# Redesigning a minibinder against 4a-hydroxytetrahydrobiopterin dehydratase

The target is 4a-hydroxytetrahydrobiopterin dehydratase from Piscirickettsiaceae.

Target sequence: MNERWKLKKKPASLEARFEFNDFEKLRAFLDELAEQADLLDHHPNISFGRGHASVIIYSNSEELTEIDYALAKGIDEGFHRVTAYLQGSES

Starting binder sequence: SEEEIEEEVGDLPPGTAIVVIDRNGMRVYSPLNPNVVFVIRPPKPEEVSPEERRRLFRRMIERGLEILEEIRRLAAQ

Structure prediction before any mutation:
Amino acid sequence: MNERWKLKKKPASLEARFEFNDFEKLRAFLDELAEQADLLDHHPNISFGRGHASVIIYSNSEELTEIDYALAKGIDEGFHRVTAYLQGSES
Amino acid sequence: SEEEIEEEVGDLPPGTAIVVIDRNGMRVYSPLNPNVVFVIRPPKPEEVSPEERRRLFRRMIERGLEILEEIRRLAAQ
């Protein structure tokens, strides 16, 4: 988990903001996020607009657990894939 | 409530419309705004089955993206 994720309490959550320079990256990111959420059966609250997405992972218990951190890591990995892949090693 | 929504979205430009999509439907706050932010609130684990939660989550995201894309298209004029 990197600096992007802020740890919050009351309720226990992890919060991060992601920025994109075009709509296709935003769409691809949200697709990757949904895939990770489905895999872990742990779905975050999200907000998004033209060039950004914010994610709040609420713990299902009173404190953050391994599944919360795993989701955050999976979402980060999806972000890296979207930004690295769409900018391409082909250029 | 607006306070809960502000927590979920953070600072937004003035005039931003906020659309909340959850299992109860779609609610719009500040409907006369040119900028739109979608807030997706998935159902809690105890509210629906895992299969329904996956389906609803993706549907909620898709609905927001469909509207956002249309707004982008119109704004490009």

All structures and binding outcomes here are computational predictions, and none has been measured.

## Candidate 1

Changing the starting binder from F to Q at position 57 is predicted to weaken binding greatly. In the binder's second helix, F57 rests against target residues L33, A34, H43, P44 and I46. Glutamine keeps the H43 contact and hydrogen bonds to the P44 backbone, but loses the rest. A polar amide seems a poor substitute for an aromatic ring on this largely nonpolar patch. The starting design remains the parent, the design on which the next change is made.

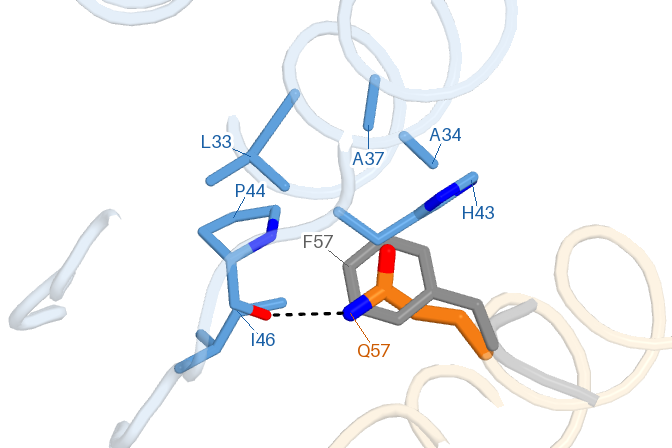
F to Q at position 57, with the old side chain in gray, the new one in orange, and target L33, A34, A37, H43, P44 and I46 in blue. Each close-up shows one of several predicted models, with close polar atoms joined by dashes; only those that persist from model to model count as bonds in the text.

## Candidate 2

With F to M at position 57 and L to R at position 68, predicted affinity is far lower. Methionine, although hydrophobic, retains only target H43. Farther along the helix, binder R68 gives up target F48, reaches R50 and hydrogen bonds to the G49 backbone. The binder also shifts, pairing with the target's strand through its first strand instead of its third. Losing the ring is a plausible cause, though either change could contribute. Neither is kept.

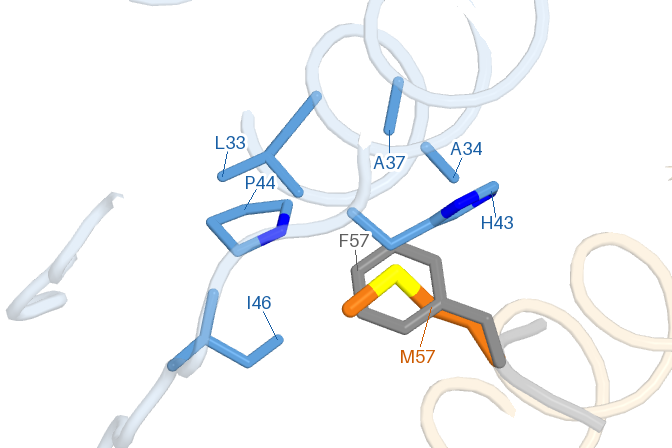
F to M at position 57, with target L33, A34, H43, P44 and I46.

## Candidate 3

I to L at position 61 leaves predicted affinity about the same. Binder I61, in the second helix, lies against target L30 and I46, whereas leucine only grazes these residues, A34 and F48. A hydrophobic side chain of the same size appears to suffice, even with a looser fit. The parent keeps I61.

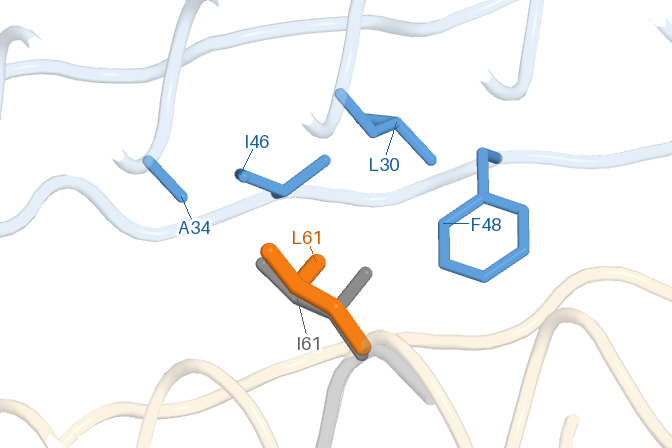
I to L at position 61, near target L30, A34, I46 and F48.

## Candidate 4

F to A at position 57, together with L to Y at position 68, makes the modelled interaction much weaker. Alanine's methyl group only skims target A34, D38 and H43. Tyrosine holds target F23 and G49 but loses F48, and the binder again shifts to its first strand. The result fits a need for the ring at position 57, without isolating it. Both changes are dropped.

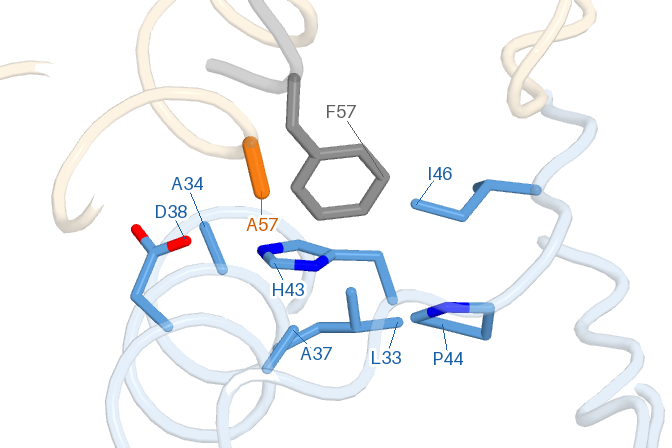
F to A at position 57, among target L33, A34, D38, H43, P44 and I46.

## Candidate 5

I to W at position 18 and R to L at position 72 are together predicted to boost binding. In the binder's first strand, I18 has no lasting target contact, while tryptophan lightly brushes target F48 and G49. In the second helix, R72 touches target F23 and R50, bringing two positive charges together. Leucine preserves both contacts and presumably relieves that repulsion.

The pose also moves: binder V19 replaces F38 as the backbone partner of target F48, and binder I21 pairs with target I46. The gain cannot be assigned to either change alone, and both pass into the new parent.

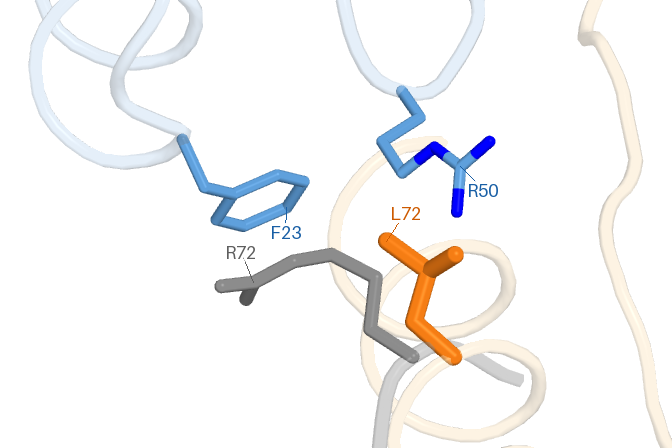
R to L at position 72, beside target F23 and R50.

## Candidate 6

Combining D to N at position 22 with E to R at position 62 gives a design that is inferior by the score. Binder residue 22, in the first strand, touches target N45 in either form, and residue 62, in the second helix, has no persistent partner on the target. Both changes make the binder more positive, but the contacts do not explain the loss. The parent stands.

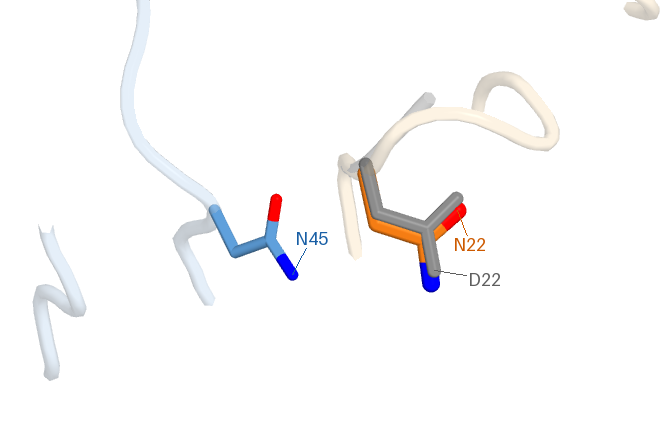
D to N at position 22, beside target N45.

## Candidate 7

F to P at position 57 is predicted to diminish binding. In this parent the ring meets target L33, A34, A37, H43 and P44, and proline reaches only H43. Besides covering less surface, proline lacks a backbone amide hydrogen and may disturb the helix. The binder retains F57.

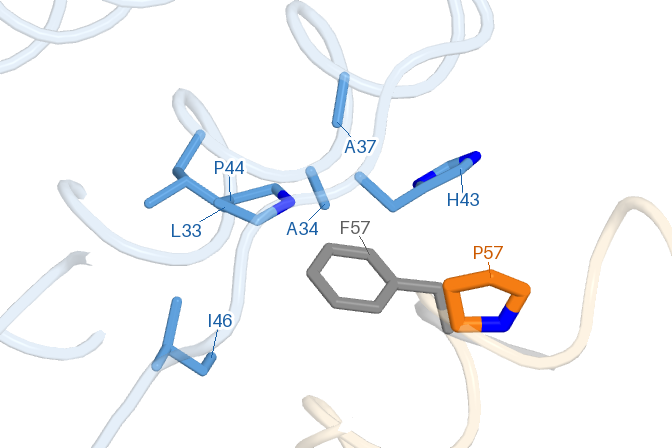
F to P at position 57, with target L33, A34, A37, H43 and P44.

## Candidate 8

After L to Y at position 65, the modelled interaction is about as strong as before. Binder L65, in the second helix, touches target F23, L26, R27, L30 and F48. Tyrosine keeps F23 and R27 and adds a hydrogen bond to the F23 backbone, which may offset the lost nonpolar contact. The change is not carried forward.

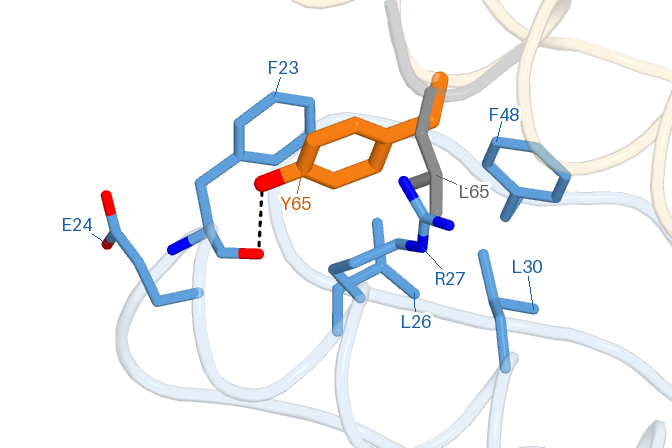
L to Y at position 65, among target F23, L26, R27, L30 and F48.

## Candidate 9

E to L at position 8 plus L to R at position 74 lowers predicted affinity. These binder positions, in the first and second helices respectively, make no stable target contact before or after, so the contacts offer no explanation. As in candidate 6, net charge becomes more positive, though that may be incidental. Neither change is retained.

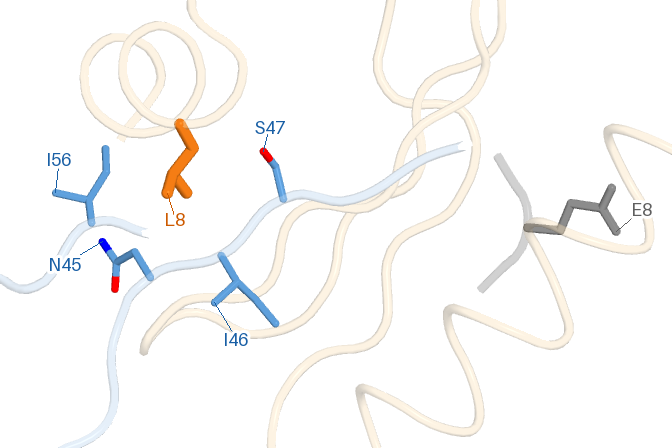
E to L at position 8, with the old binder overlaid on the new pose and target N45, I46, S47 and I56 shown.

## Candidate 10

R to K at position 58 is predicted to weaken binding. From the second helix, binder R58 touches target A34 and forms a salt bridge with target D38. Lysine keeps the former and loses the latter. Positive charge alone is apparently not enough here, and arginine's longer reach and forked tip may be what engages the carboxylate. R58 stays in the parent.

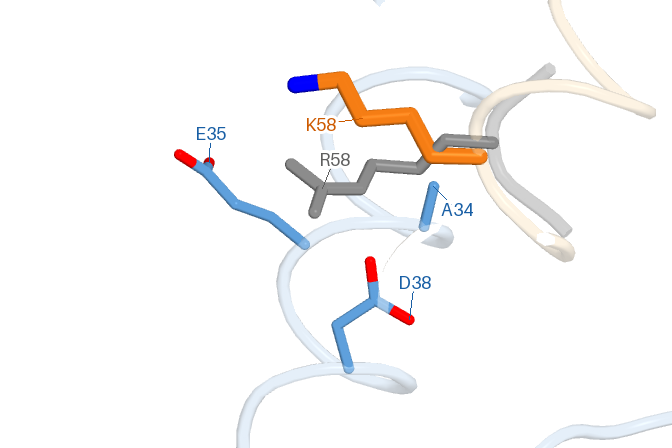
R to K at position 58, near target A34, E35 and D38.

## Candidate 11

With V to S at position 19 and L to H at position 65, the modelled interaction gets weaker. Binder V19 lies against target F48 and pairs with its backbone. Serine does neither, and the third strand takes over the pairing. Histidine at position 65 keeps only target R27 and L30. Serine's lower preference for strands and the loss of hydrophobic surface at both sites could each matter. The pair is discarded.

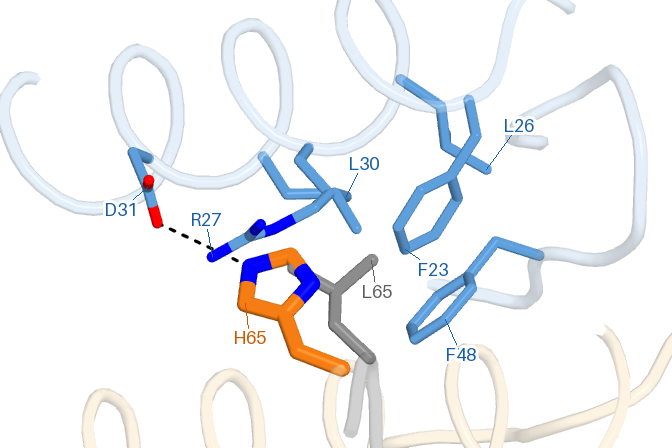
L to H at position 65, with target F23, L26, R27, L30 and F48.

## Candidate 12

I to W at position 61 is far inferior by the score. Binder I61 fits against target L30 and I46, but with tryptophan the complex cannot be placed reliably, so its contacts are unknown. Since leucine is tolerated here, the bulky indole may simply be too large for the space. The parent is unchanged.

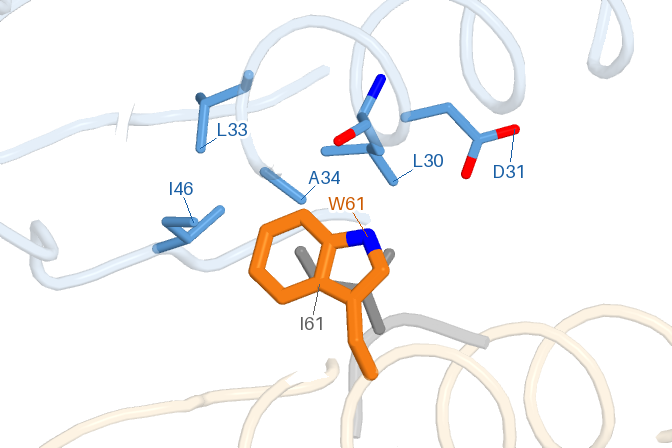
I to W at position 61, with target L30, L33, A34 and I46.

## Candidate 13

L to A at position 65 has little effect on predicted affinity. Alanine keeps target R27 but no longer reaches F23, L26, L30 or F48, and binder L72 also loses touch with target F23. Leucine looks well connected here, yet its contacts seem to contribute little, a reminder that touching the target does not make a residue essential. With no gain on offer, the parent keeps L65.

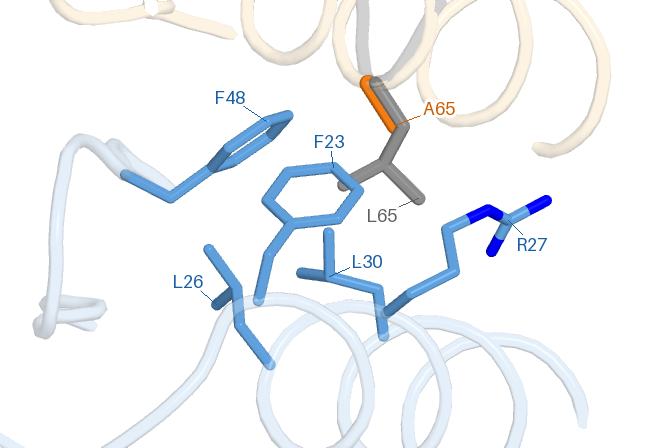
L to A at position 65, among target F23, L26, R27, L30 and F48.

## Candidate 14

A to E at position 17 with R to N at position 58 is about level with the parent by the score. In the first strand, binder A17 grazes target F48, G49 and R50. Glutamate loses these light contacts, and the pose moves to third-strand pairing. Asparagine replaces the salt bridge to target D38 with a hydrogen bond. Set beside the lysine result, this suggests that engaging D38 matters more than carrying a charge, although the second change and the shift blur the comparison. Neither change is adopted.

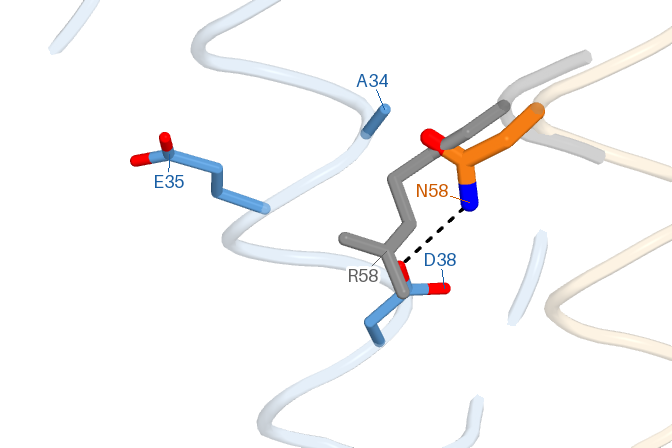
R to N at position 58, near target A34, E35 and D38.

## Candidate 15

Pairing A to V at position 17 with L to E at position 65 leaves predicted binding much as it was. Valine makes no lasting target contact, and the binder again pairs through its third strand. Glutamate touches target R27, L30 and F48 while approaching the like charge of D31. Position 65 again looks tolerant, though the new pose could mask a cost. The parent remains in place.

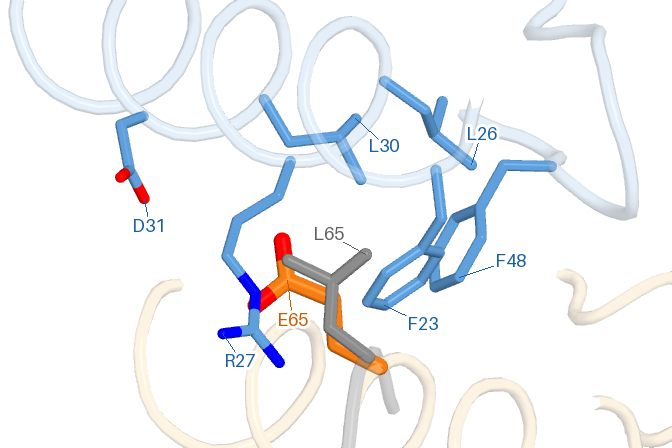
L to E at position 65, with target F23, R27, L30, D31 and F48.

## Candidate 16

I to W at position 21 and D to T at position 22 make the modelled interaction neither clearly stronger nor weaker. Binder I21 pairs with target I46, and binder D22 touches target N45. Both replacements disengage. Instead, binder F38 pairs with target F48, while binder N35 and V37 reach target R50 and H52. The alternative pose apparently compensates, and the changes are set aside.

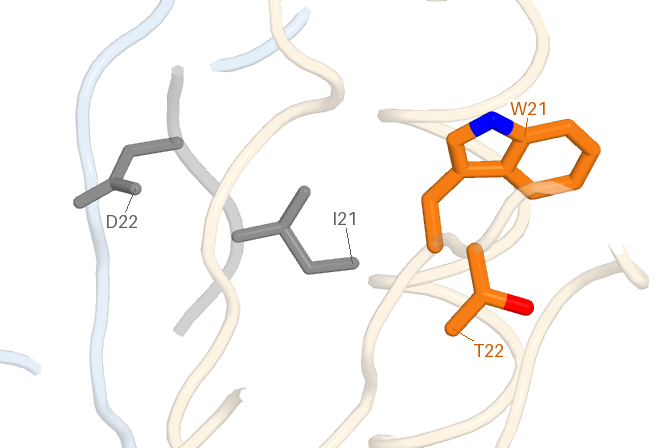
I to W at position 21 and D to T at position 22, with the old binder overlaid on the new pose and no target residue near enough to draw.

## Candidate 17

S to G at position 30 is predicted to strengthen binding greatly. This binder loop residue has no stable target contact in either form, yet the pose changes. Binder V19 and I21 release the target's strand, binder F38 pairs with and leans against target F48, and binder N35 hydrogen bonds to target R50.

Glycine allows backbone angles that serine disfavors, so it may let the loop seat the third strand more comfortably. That is only an inference: similar shifts bring no gain in earlier candidates, so the contacts alone do not explain the result. This design becomes the parent.

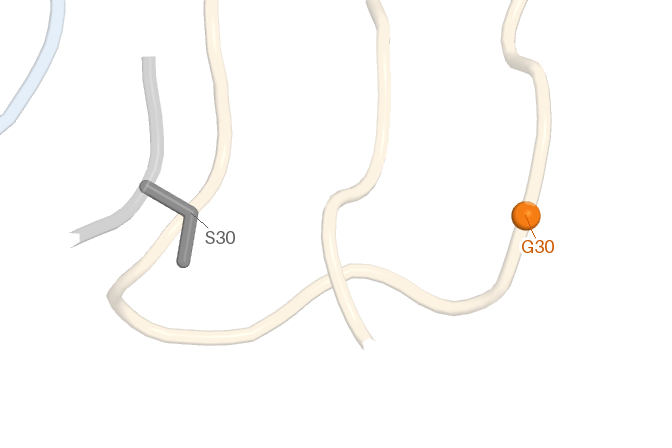
S to G at position 30, with the old binder overlaid on the new pose and no target residue close enough to show.

## Candidate 18

With D to G at position 11, predicted affinity stays about the same. Neither residue engages the target from this binder loop. The benefit of glycine at position 30 therefore seems specific to that site. The parent keeps D11.

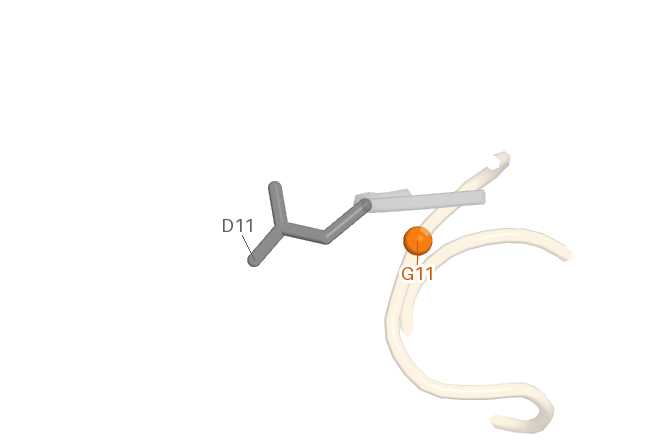
D to G at position 11, with no target residue near enough to draw.

## Candidate 19

Y to H at position 29 is roughly equal to the parent by the score. This residue lies in the binder's second strand, next to G30, and neither ring makes a persistent target contact, which fits the neutral outcome. The change is not kept.

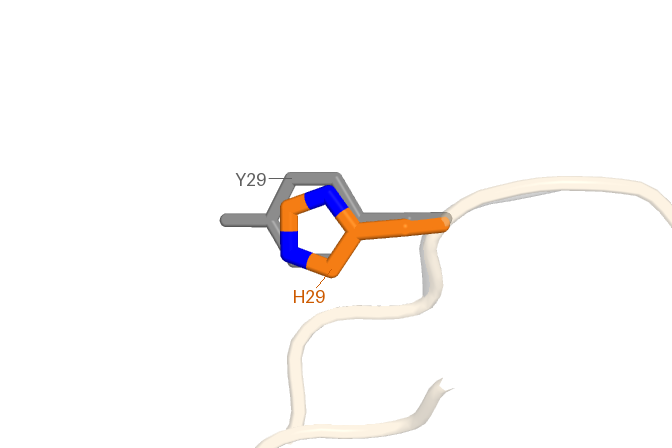
Y to H at position 29, with no target residue close enough to show.

## The final design and what the target wants

Candidate 17 is the best overall, with far higher predicted affinity than the start and a confidently modelled interface. It carries I to W at position 18, S to G at position 30 and R to L at position 72.

Final binder sequence: SEEEIEEEVGDLPPGTAWVVIDRNGMRVYGPLNPNVVFVIRPPKPEEVSPEERRRLFRRMIERGLEILEEILRLAAQ

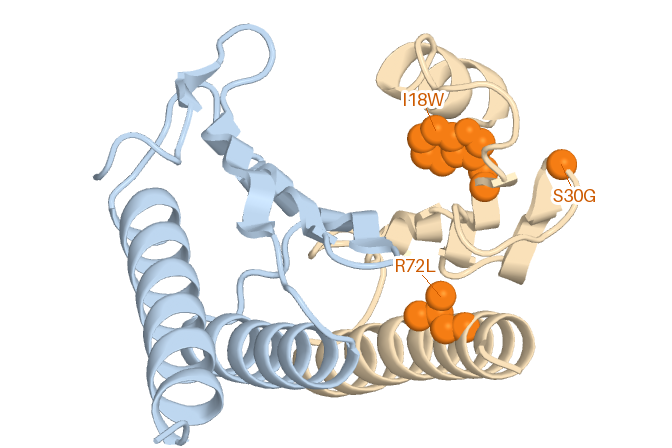
The final complex, with the target in pale blue, the binder in pale orange and the side chains that differ from the start as orange spheres.

The predictions favor a binder that pairs with the target's strand and lays a helix over the adjoining nonpolar surface. In the final design, binder F38 and I40 form backbone hydrogen bonds with target F48 and I46. Along the binder's helix, the clearest preferences are phenylalanine at position 57, a medium aliphatic side chain such as isoleucine or leucine at 61, and a residue at 58 that can engage target D38, as arginine does. Position 65 accepts both small and aromatic side chains. Binder L68 covers target F23 and F48, and binder R53 and E69 form salt bridges with target D41 and R27, but their individual contributions are untested.

The predictions also favor glycine at binder position 30, despite its lack of target contact, and W18 together with L72, a pair that removes a positive charge beside target R50. They argue against giving up the ring at position 57, placing tryptophan at 61, or treating lysine as interchangeable with arginine at 58.